The target, a DUF721 domain-containing protein: MVIRRTTTRSLGDIIEEFLTDTGLQKRLKEREIVAQWDDIVGKLVSRTTQSVHIRDRKLFVTIRSSVVKNELNLIREGLMQEINRRAGYQIIDEIIIR

The starting binder, a nanobody: DVQLQASGGGSVQAGGSLRLSCVASQNIFDTSFSGWYRQVPGSQRERVALIFGGLSIYAGSVEGRFTISRDNAKNSIYLQMNNLKPEDSAVYYCRATGDTVYWGQGTQVTVSS

The site was mostly helical. Target Ile40, Val41, Leu44 and Val45 formed one hydrophobic stretch, and Val67, Val68, Leu72, Leu74, Ile75 and Leu79 another, with charge supplied by Asp39, Glu71, Glu82 and Arg86.

All structures and effects on binding here were inferred by computation, not observed. Numbering is sequential along each chain and follows no antibody scheme. Every substitution was made in the binder, and each mutant was built on and compared with the baseline, the best design so far.

## Mutant 1: CDR1

Aspartate 30 to glutamate with threonine 31 to valine was predicted to be tolerated, leaving the design about level. Neither it nor the starting nanobody could be placed reliably on the target, so there were no contacts to interpret. The start remained the baseline.

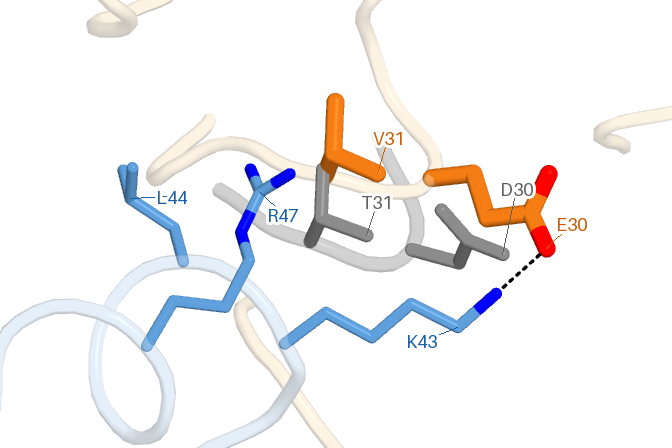
Aspartate 30 to glutamate and threonine 31 to valine, with old side chains gray, new ones orange, and target Lys43, Leu44 and Arg47 blue. These views use one predicted model apiece and draw its polar contacts as dashes; only those that persist from model to model count as bonds in the text.

## Mutant 2: CDR1 and CDR2

Serine 32 to glutamate, phenylalanine 33 to leucine and leucine 55 to glutamate were together predicted to be damaging. They added negative charge and removed a ring, but with the pose still uncertain, the cause was unclear.

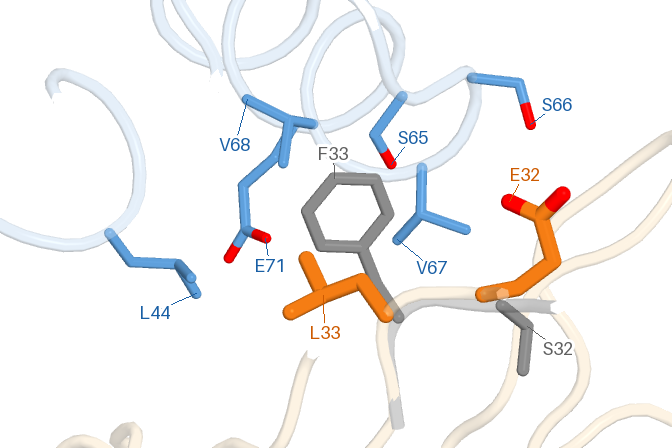
Serine 32 to glutamate and phenylalanine 33 to leucine, the old binder overlaid on the new pose, with target Leu44, Val68 and Glu71.

## Mutant 3: all three loops

Changing phenylalanine 33 to tryptophan, glycine 53 to serine and glycine 98 to alanine was predicted to be damaging. Each added bulk, though no dependable pose showed whether that mattered.

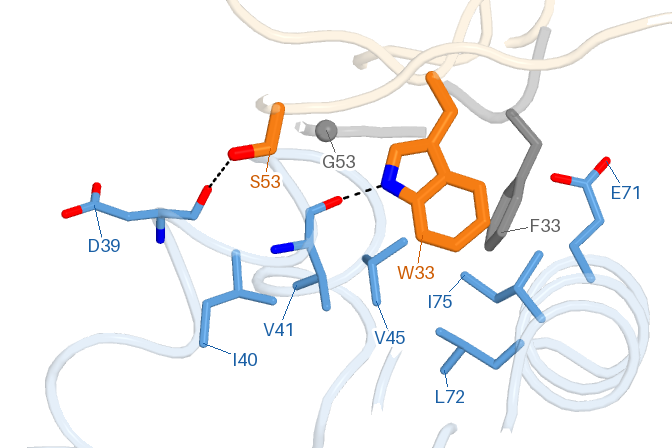
Phenylalanine 33 to tryptophan and glycine 53 to serine, with target Ile40, Val45 and Leu72.

## Mutant 4: CDR1 and CDR3

For phenylalanine 33 to alanine with threonine 97 to alanine, the predicted effect was damaging. Trimming these side chains left the binder's placement unresolved, and the start was kept.

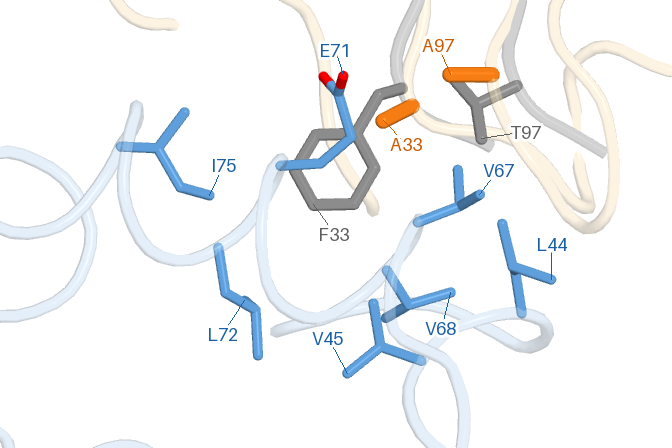
Phenylalanine 33 and threonine 97 to alanine, with target Leu44, Val68 and Glu71.

## Mutant 5: CDR2 and CDR3

Leucine 55 to valine with valine 101 to phenylalanine was predicted to be neutral. These hydrophobic exchanges yielded no trustworthy pose and were not carried forward.

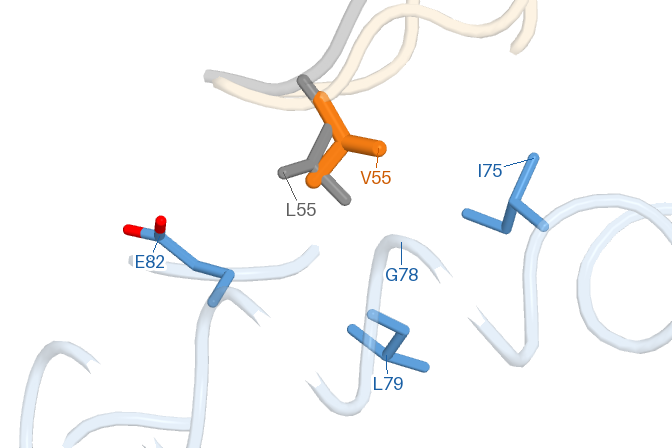
Leucine 55 to valine, with target Ile75, Gly78, Leu79 and Glu82.

## Mutant 6: CDR2 and CDR3

Glycine 54 to alanine with threonine 97 to alanine was predicted to be strongly advantageous, and became the baseline. A well-defined pose emerged. Binder Ala54 rested against target Ile40, and their backbones formed a hydrogen bond, while binder Ala97 grazed target Leu44 and Glu71.

Alanine restricts the backbone more than glycine and may have steadied CDR2 for that bond, though neither substitution was tested alone. Elsewhere in this pose, binder Phe33 lay among target Leu44, Val45, Val68, Glu71 and Leu72, and binder Arg95 formed a salt bridge with target Glu71.

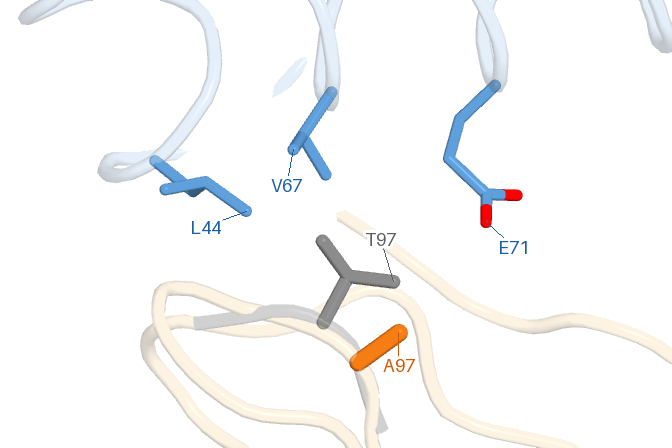
Threonine 97 to alanine, with target Leu44, Val67 and Glu71.

## Mutant 7: all three loops

The combination of phenylalanine 33 to glycine, leucine 55 to valine and glycine 98 to lysine was predicted to be damaging. The ring's broad packing shrank to a faint contact with target Glu71. Binder Val55 traded target Ile40 for Ile75 and Gly78, and binder Lys98 only brushed target Val67.

Salt bridges from binder Asp30 and Asp99 to target Lys43 and Arg47, respectively, also disappeared. New packing by binder Phe52 and Ala97 against target Glu71 apparently could not offset the combined losses.

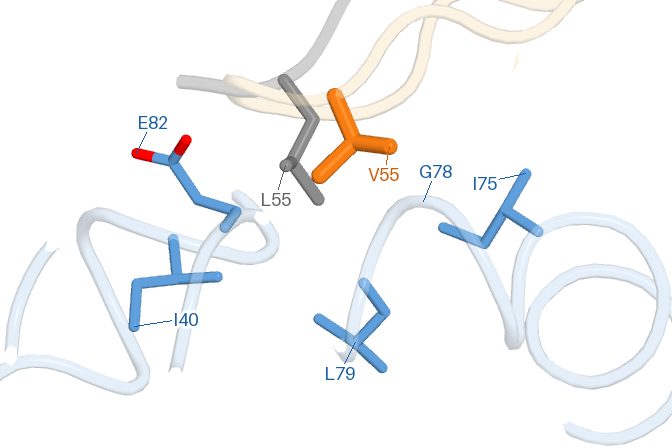
Leucine 55 to valine, with target Ile40, Ile75, Leu79 and Glu82.

## Mutant 8: CDR2 and CDR3

Glycine 53 to glutamate, arginine 95 to aspartate and aspartate 99 to glutamate were predicted to be severely damaging. The pose became uncertain. Binder Arg95 had paired with target Glu71, so reversing its charge plausibly introduced repulsion. But binder Gly53 had lain near target Asp39, another acid, and binder Asp99 had paired with target Arg47, so any of the substitutions could have contributed.

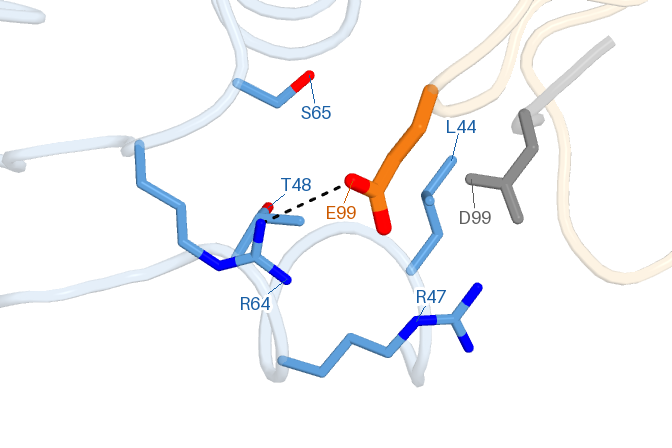
Aspartate 99 to glutamate, with target Leu44, Arg47 and Arg64.

## Mutant 9: CDR1 and CDR2

Taking phenylalanine 33 to tyrosine and alanine 54 to leucine had a strongly damaging predicted effect. No reliable placement survived. The added hydroxyl may have fitted poorly at the ring's tip, or leucine may have been too large where alanine had sat close against target Ile40.

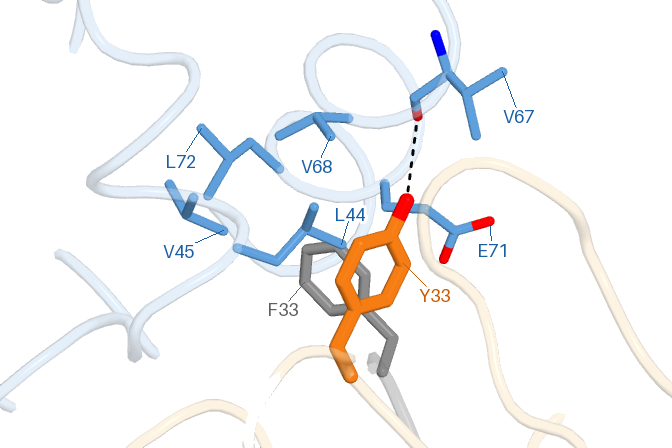
Phenylalanine 33 to tyrosine, with target Leu44, Val45, Val68 and Leu72.

## Mutant 10: CDR2 and CDR3

Leucine 55 to valine with glycine 98 to alanine was predicted to be advantageous, and both joined the baseline. The shorter valine kept target Ile40 and Glu82 but gave up Leu79. Alanine, like glycine, only skimmed target Leu44 and Val67, and binder Asp99 lost its salt bridge to target Arg47. The contacts did not explain the gain, although both new residues could have stiffened their loops.

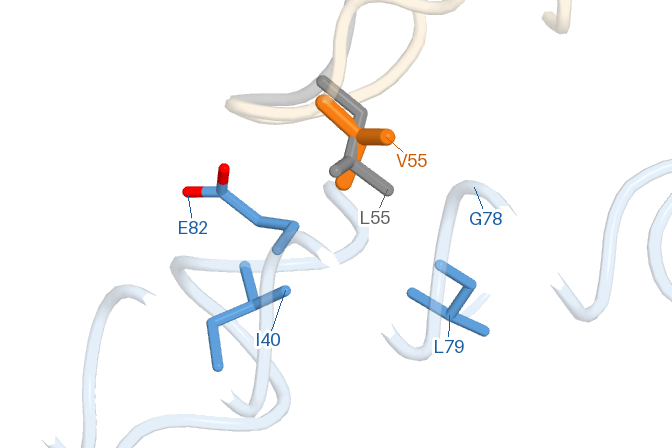
Leucine 55 to valine, with target Ile40, Gly78, Leu79 and Glu82.

## Mutant 11: CDR1 and CDR2

Together, serine 32 to isoleucine and phenylalanine 52 to leucine were predicted to be severely damaging. Isoleucine pressed against target Leu44, which serine had scarcely reached, and leucine kept target Val41 and Ile75 while exchanging Leu72 for Val45.

Neighbouring contacts shifted too. Binder Leu50 gained target Leu74 and Ile75, binder Val55 moved from target Ile40 to Ile75, and binder Ile57 lost target Gly78. This mixed picture did not account for so large a setback.

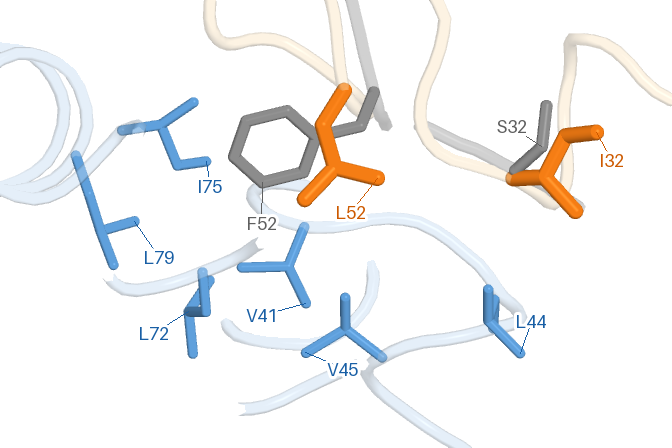
Serine 32 to isoleucine and phenylalanine 52 to leucine, with target Val41, Leu44, Val45 and Ile75.

## Mutant 12: CDR1 and CDR2

Threonine 31 to isoleucine with leucine 50 to phenylalanine was predicted to be strongly damaging. Binder position 31 stayed against target Lys43, while position 50 swapped a marginal contact with target Ile75 for one with Glu71. The binder's own Arg47 and Ala97 even gained packing against target Leu74 and Glu71, respectively, leaving the result unexplained.

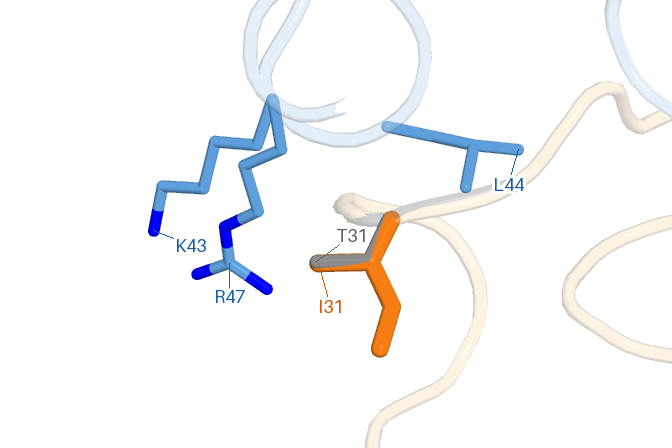
Threonine 31 to isoleucine, with target Lys43, Leu44 and Arg47.

## Mutant 13: CDR2 and CDR3

With leucine 50 to lysine and alanine 98 to proline, the predicted effect was severely damaging. Yet lysine replaced a glancing contact at target Ile75 with a salt bridge to Glu71, and binder Val55 gained target Gly78 and Leu79. Proline kept only a light touch on target Leu44. The cost of stripping water from lysine, or strain from proline, may have outweighed the new contacts.

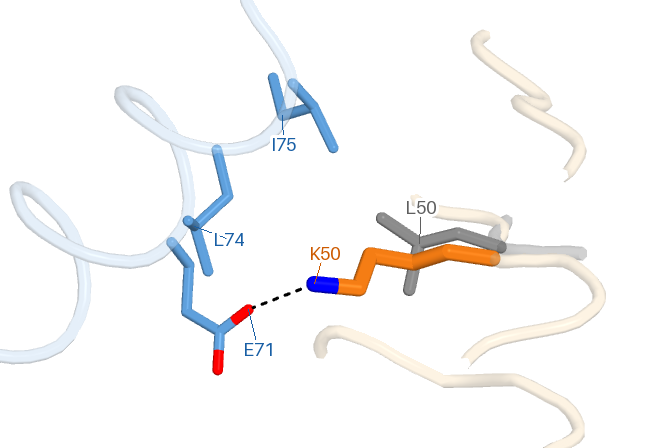
Leucine 50 to lysine, with target Glu71, Leu74 and Ile75.

## Mutant 14: CDR2

Phenylalanine 52 to leucine, serine 56 to threonine and isoleucine 57 to serine were predicted to be advantageous, giving a new baseline. Leucine again exchanged target Leu72 for Val45, threonine just reached target Gly78, and serine kept target Ile75 while releasing Gly78. Binder Leu50 and Val55 both settled against target Ile75, the former also meeting Leu74, while binder Asp30 lost its salt bridge to target Lys43.

Smaller side chains may have let CDR2 fit better around target Ile75. However, mutant 11 shared Leu52 and much of this repacking, so the accompanying substitutions seemed to matter.

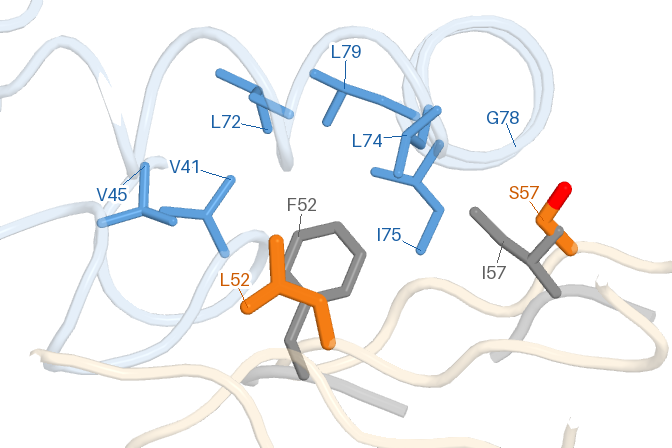
Phenylalanine 52 to leucine and isoleucine 57 to serine, with target Val41, Val45, Ile75 and Gly78.

## Mutant 15: CDR1

Pairing phenylalanine 29 to serine with serine 32 to isoleucine was predicted to be damaging. Binder position 29 had no consistent target contact before or after, and position 32 still only grazed target Leu44. The interface offered no explanation, though the phenylalanine may have supported its own loop.

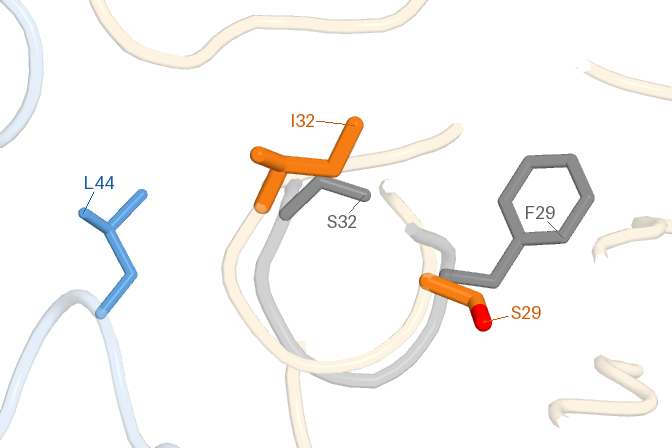
Phenylalanine 29 to serine and serine 32 to isoleucine, with target Leu44.

## Mutant 16: CDR1 and CDR3

Serine 32 to leucine with arginine 95 to phenylalanine was predicted to be strongly damaging. The binder could no longer be placed with confidence. Serine had hardly met target Leu44, whereas arginine had supplied the salt bridge to target Glu71, making its loss the likelier cause.

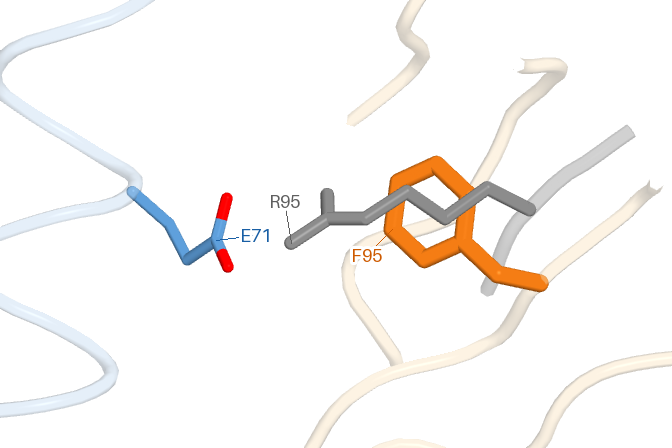
Arginine 95 to phenylalanine, with target Glu71.

## Mutant 17: CDR2

The predicted effect of isoleucine 51 to tyrosine with serine 57 to isoleucine was severely damaging. Position 51 lost its slight contact with target Ile75, while the restored isoleucine regained target Gly78. Binder Phe33 picked up target Ile75, but binder Leu50 and Val55 lost target Leu74 and Ile40, respectively. Since earlier baselines had accommodated Ile57, the bulky tyrosine may have distorted CDR2.

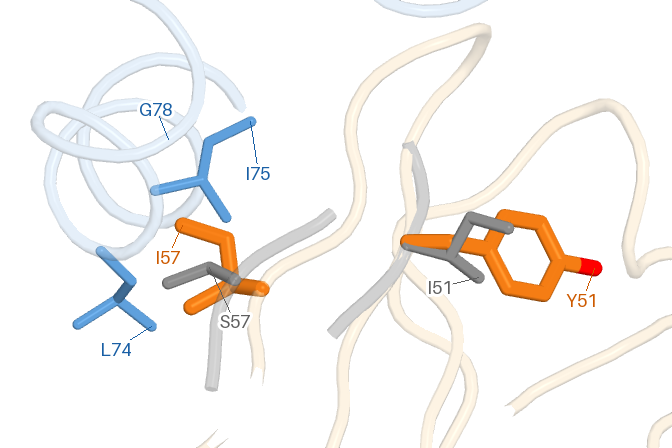
Isoleucine 51 to tyrosine and serine 57 to isoleucine, with target Leu74, Ile75 and Gly78.

## Mutant 18: CDR1 and CDR2

Phenylalanine 33 to leucine, leucine 50 to lysine and alanine 54 to glycine were predicted to be strongly damaging. The pose was again undefined. Plausible causes included losing the ring, putting charge where leucine had covered target Leu74 and Ile75, and loosening the backbone that bonded to target Ile40.

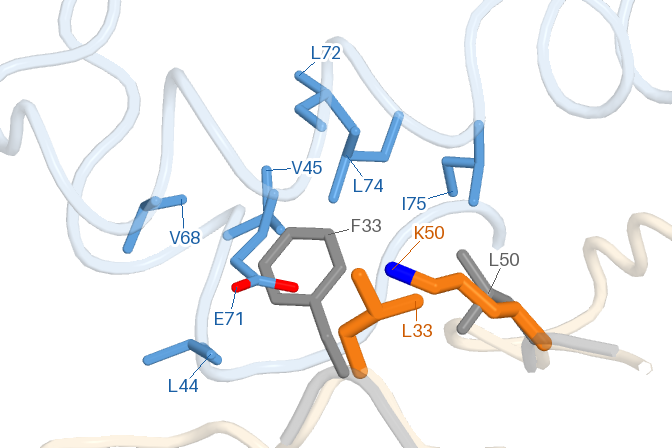
Phenylalanine 33 to leucine and leucine 50 to lysine, with target Val68, Glu71, Leu74 and Ile75.

## Mutant 19: CDR1

Serine 32 to isoleucine with phenylalanine 33 to serine was predicted to be advantageous, and both were kept. Binder Ser33 gave up the ring's hydrophobic contacts but stayed against target Glu71 and hydrogen-bonded to it. Position 32 went from brushing target Leu44 to lying against Val68 and Glu71. Binder Leu52 gained target Glu71 and Leu72, although binder Leu50 and Val55 lost target Ile75 and Ile40, respectively.

Removing the ring probably let Ile32 and Leu52 take over part of its surface. That would fit mutants 11 and 15, where Ile32, next to Phe33, reached only target Leu44.

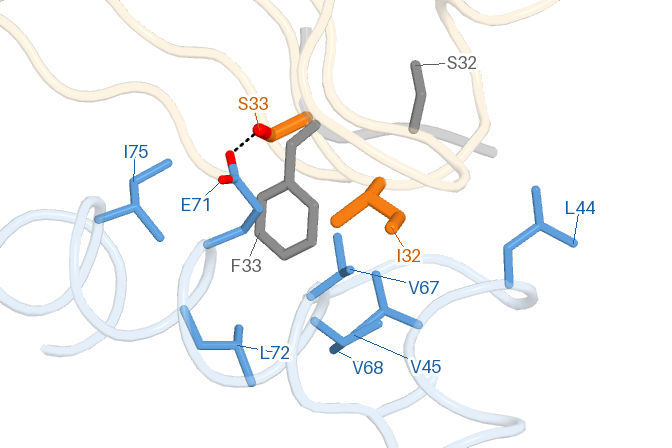
Serine 32 to isoleucine and phenylalanine 33 to serine, with target Leu44, Val68, Glu71 and Leu72.

## What the predictions favored

Mutant 19 was the best design overall, predicted to be far better than the start, with a confidently modelled interface.

Its sequence: DVQLQASGGGSVQAGGSLRLSCVASQNIFDTISSGWYRQVPGSQRERVALILGAVTSYAGSVEGRFTISRDNAKNSIYLQMNNLKPEDSAVYYCRAAADTVYWGQGTQVTVSS

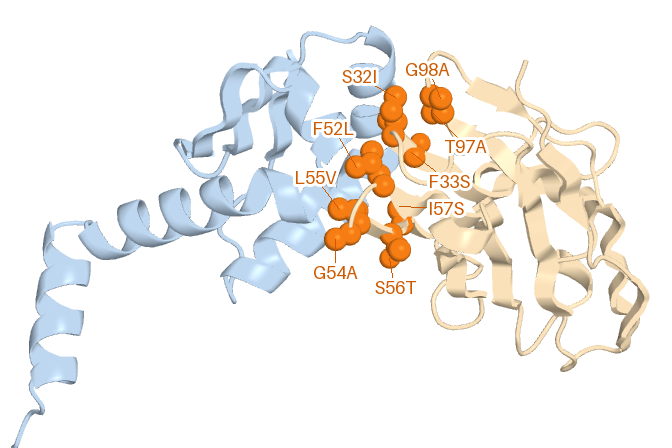
The final complex, with the target pale blue, the binder pale orange and side chains that differ from the start as orange spheres.

The design carried forward Ile32, Ser33, Leu52, Ala54, Val55, Thr56, Ser57, Ala97 and Ala98. Because they arrived in groups, their individual roles remained inferences.

The predictions favored a binder that covered the hydrophobic helices while giving target Glu71 polar partners. Binder Arg95 supplied the positive charge and Ser33 a hydrogen bond, with the small Ala97 alongside. Aliphatic side chains did much of the covering: binder Ile32 on target Val68, Leu52 across target Val41, Val45, Leu72 and Ile75, and Val55 along target Ile75, Gly78, Leu79 and Glu82. Small residues completed the fit, with binder Ala54 bonded to the backbone of target Ile40, Thr31 against target Leu44, and Ser57 against target Ile75. Bulk seemed welcome at binder position 32 or 33, but not at both.

The salt bridges to target Lys43 and Arg47 appeared dispensable, and extra contacts alone did not ensure a gain. The predictions disfavored combinations that replaced binder Arg95 or Ala54, enlarged Gly53, or put lysine or phenylalanine at position 50 or tyrosine at position 51.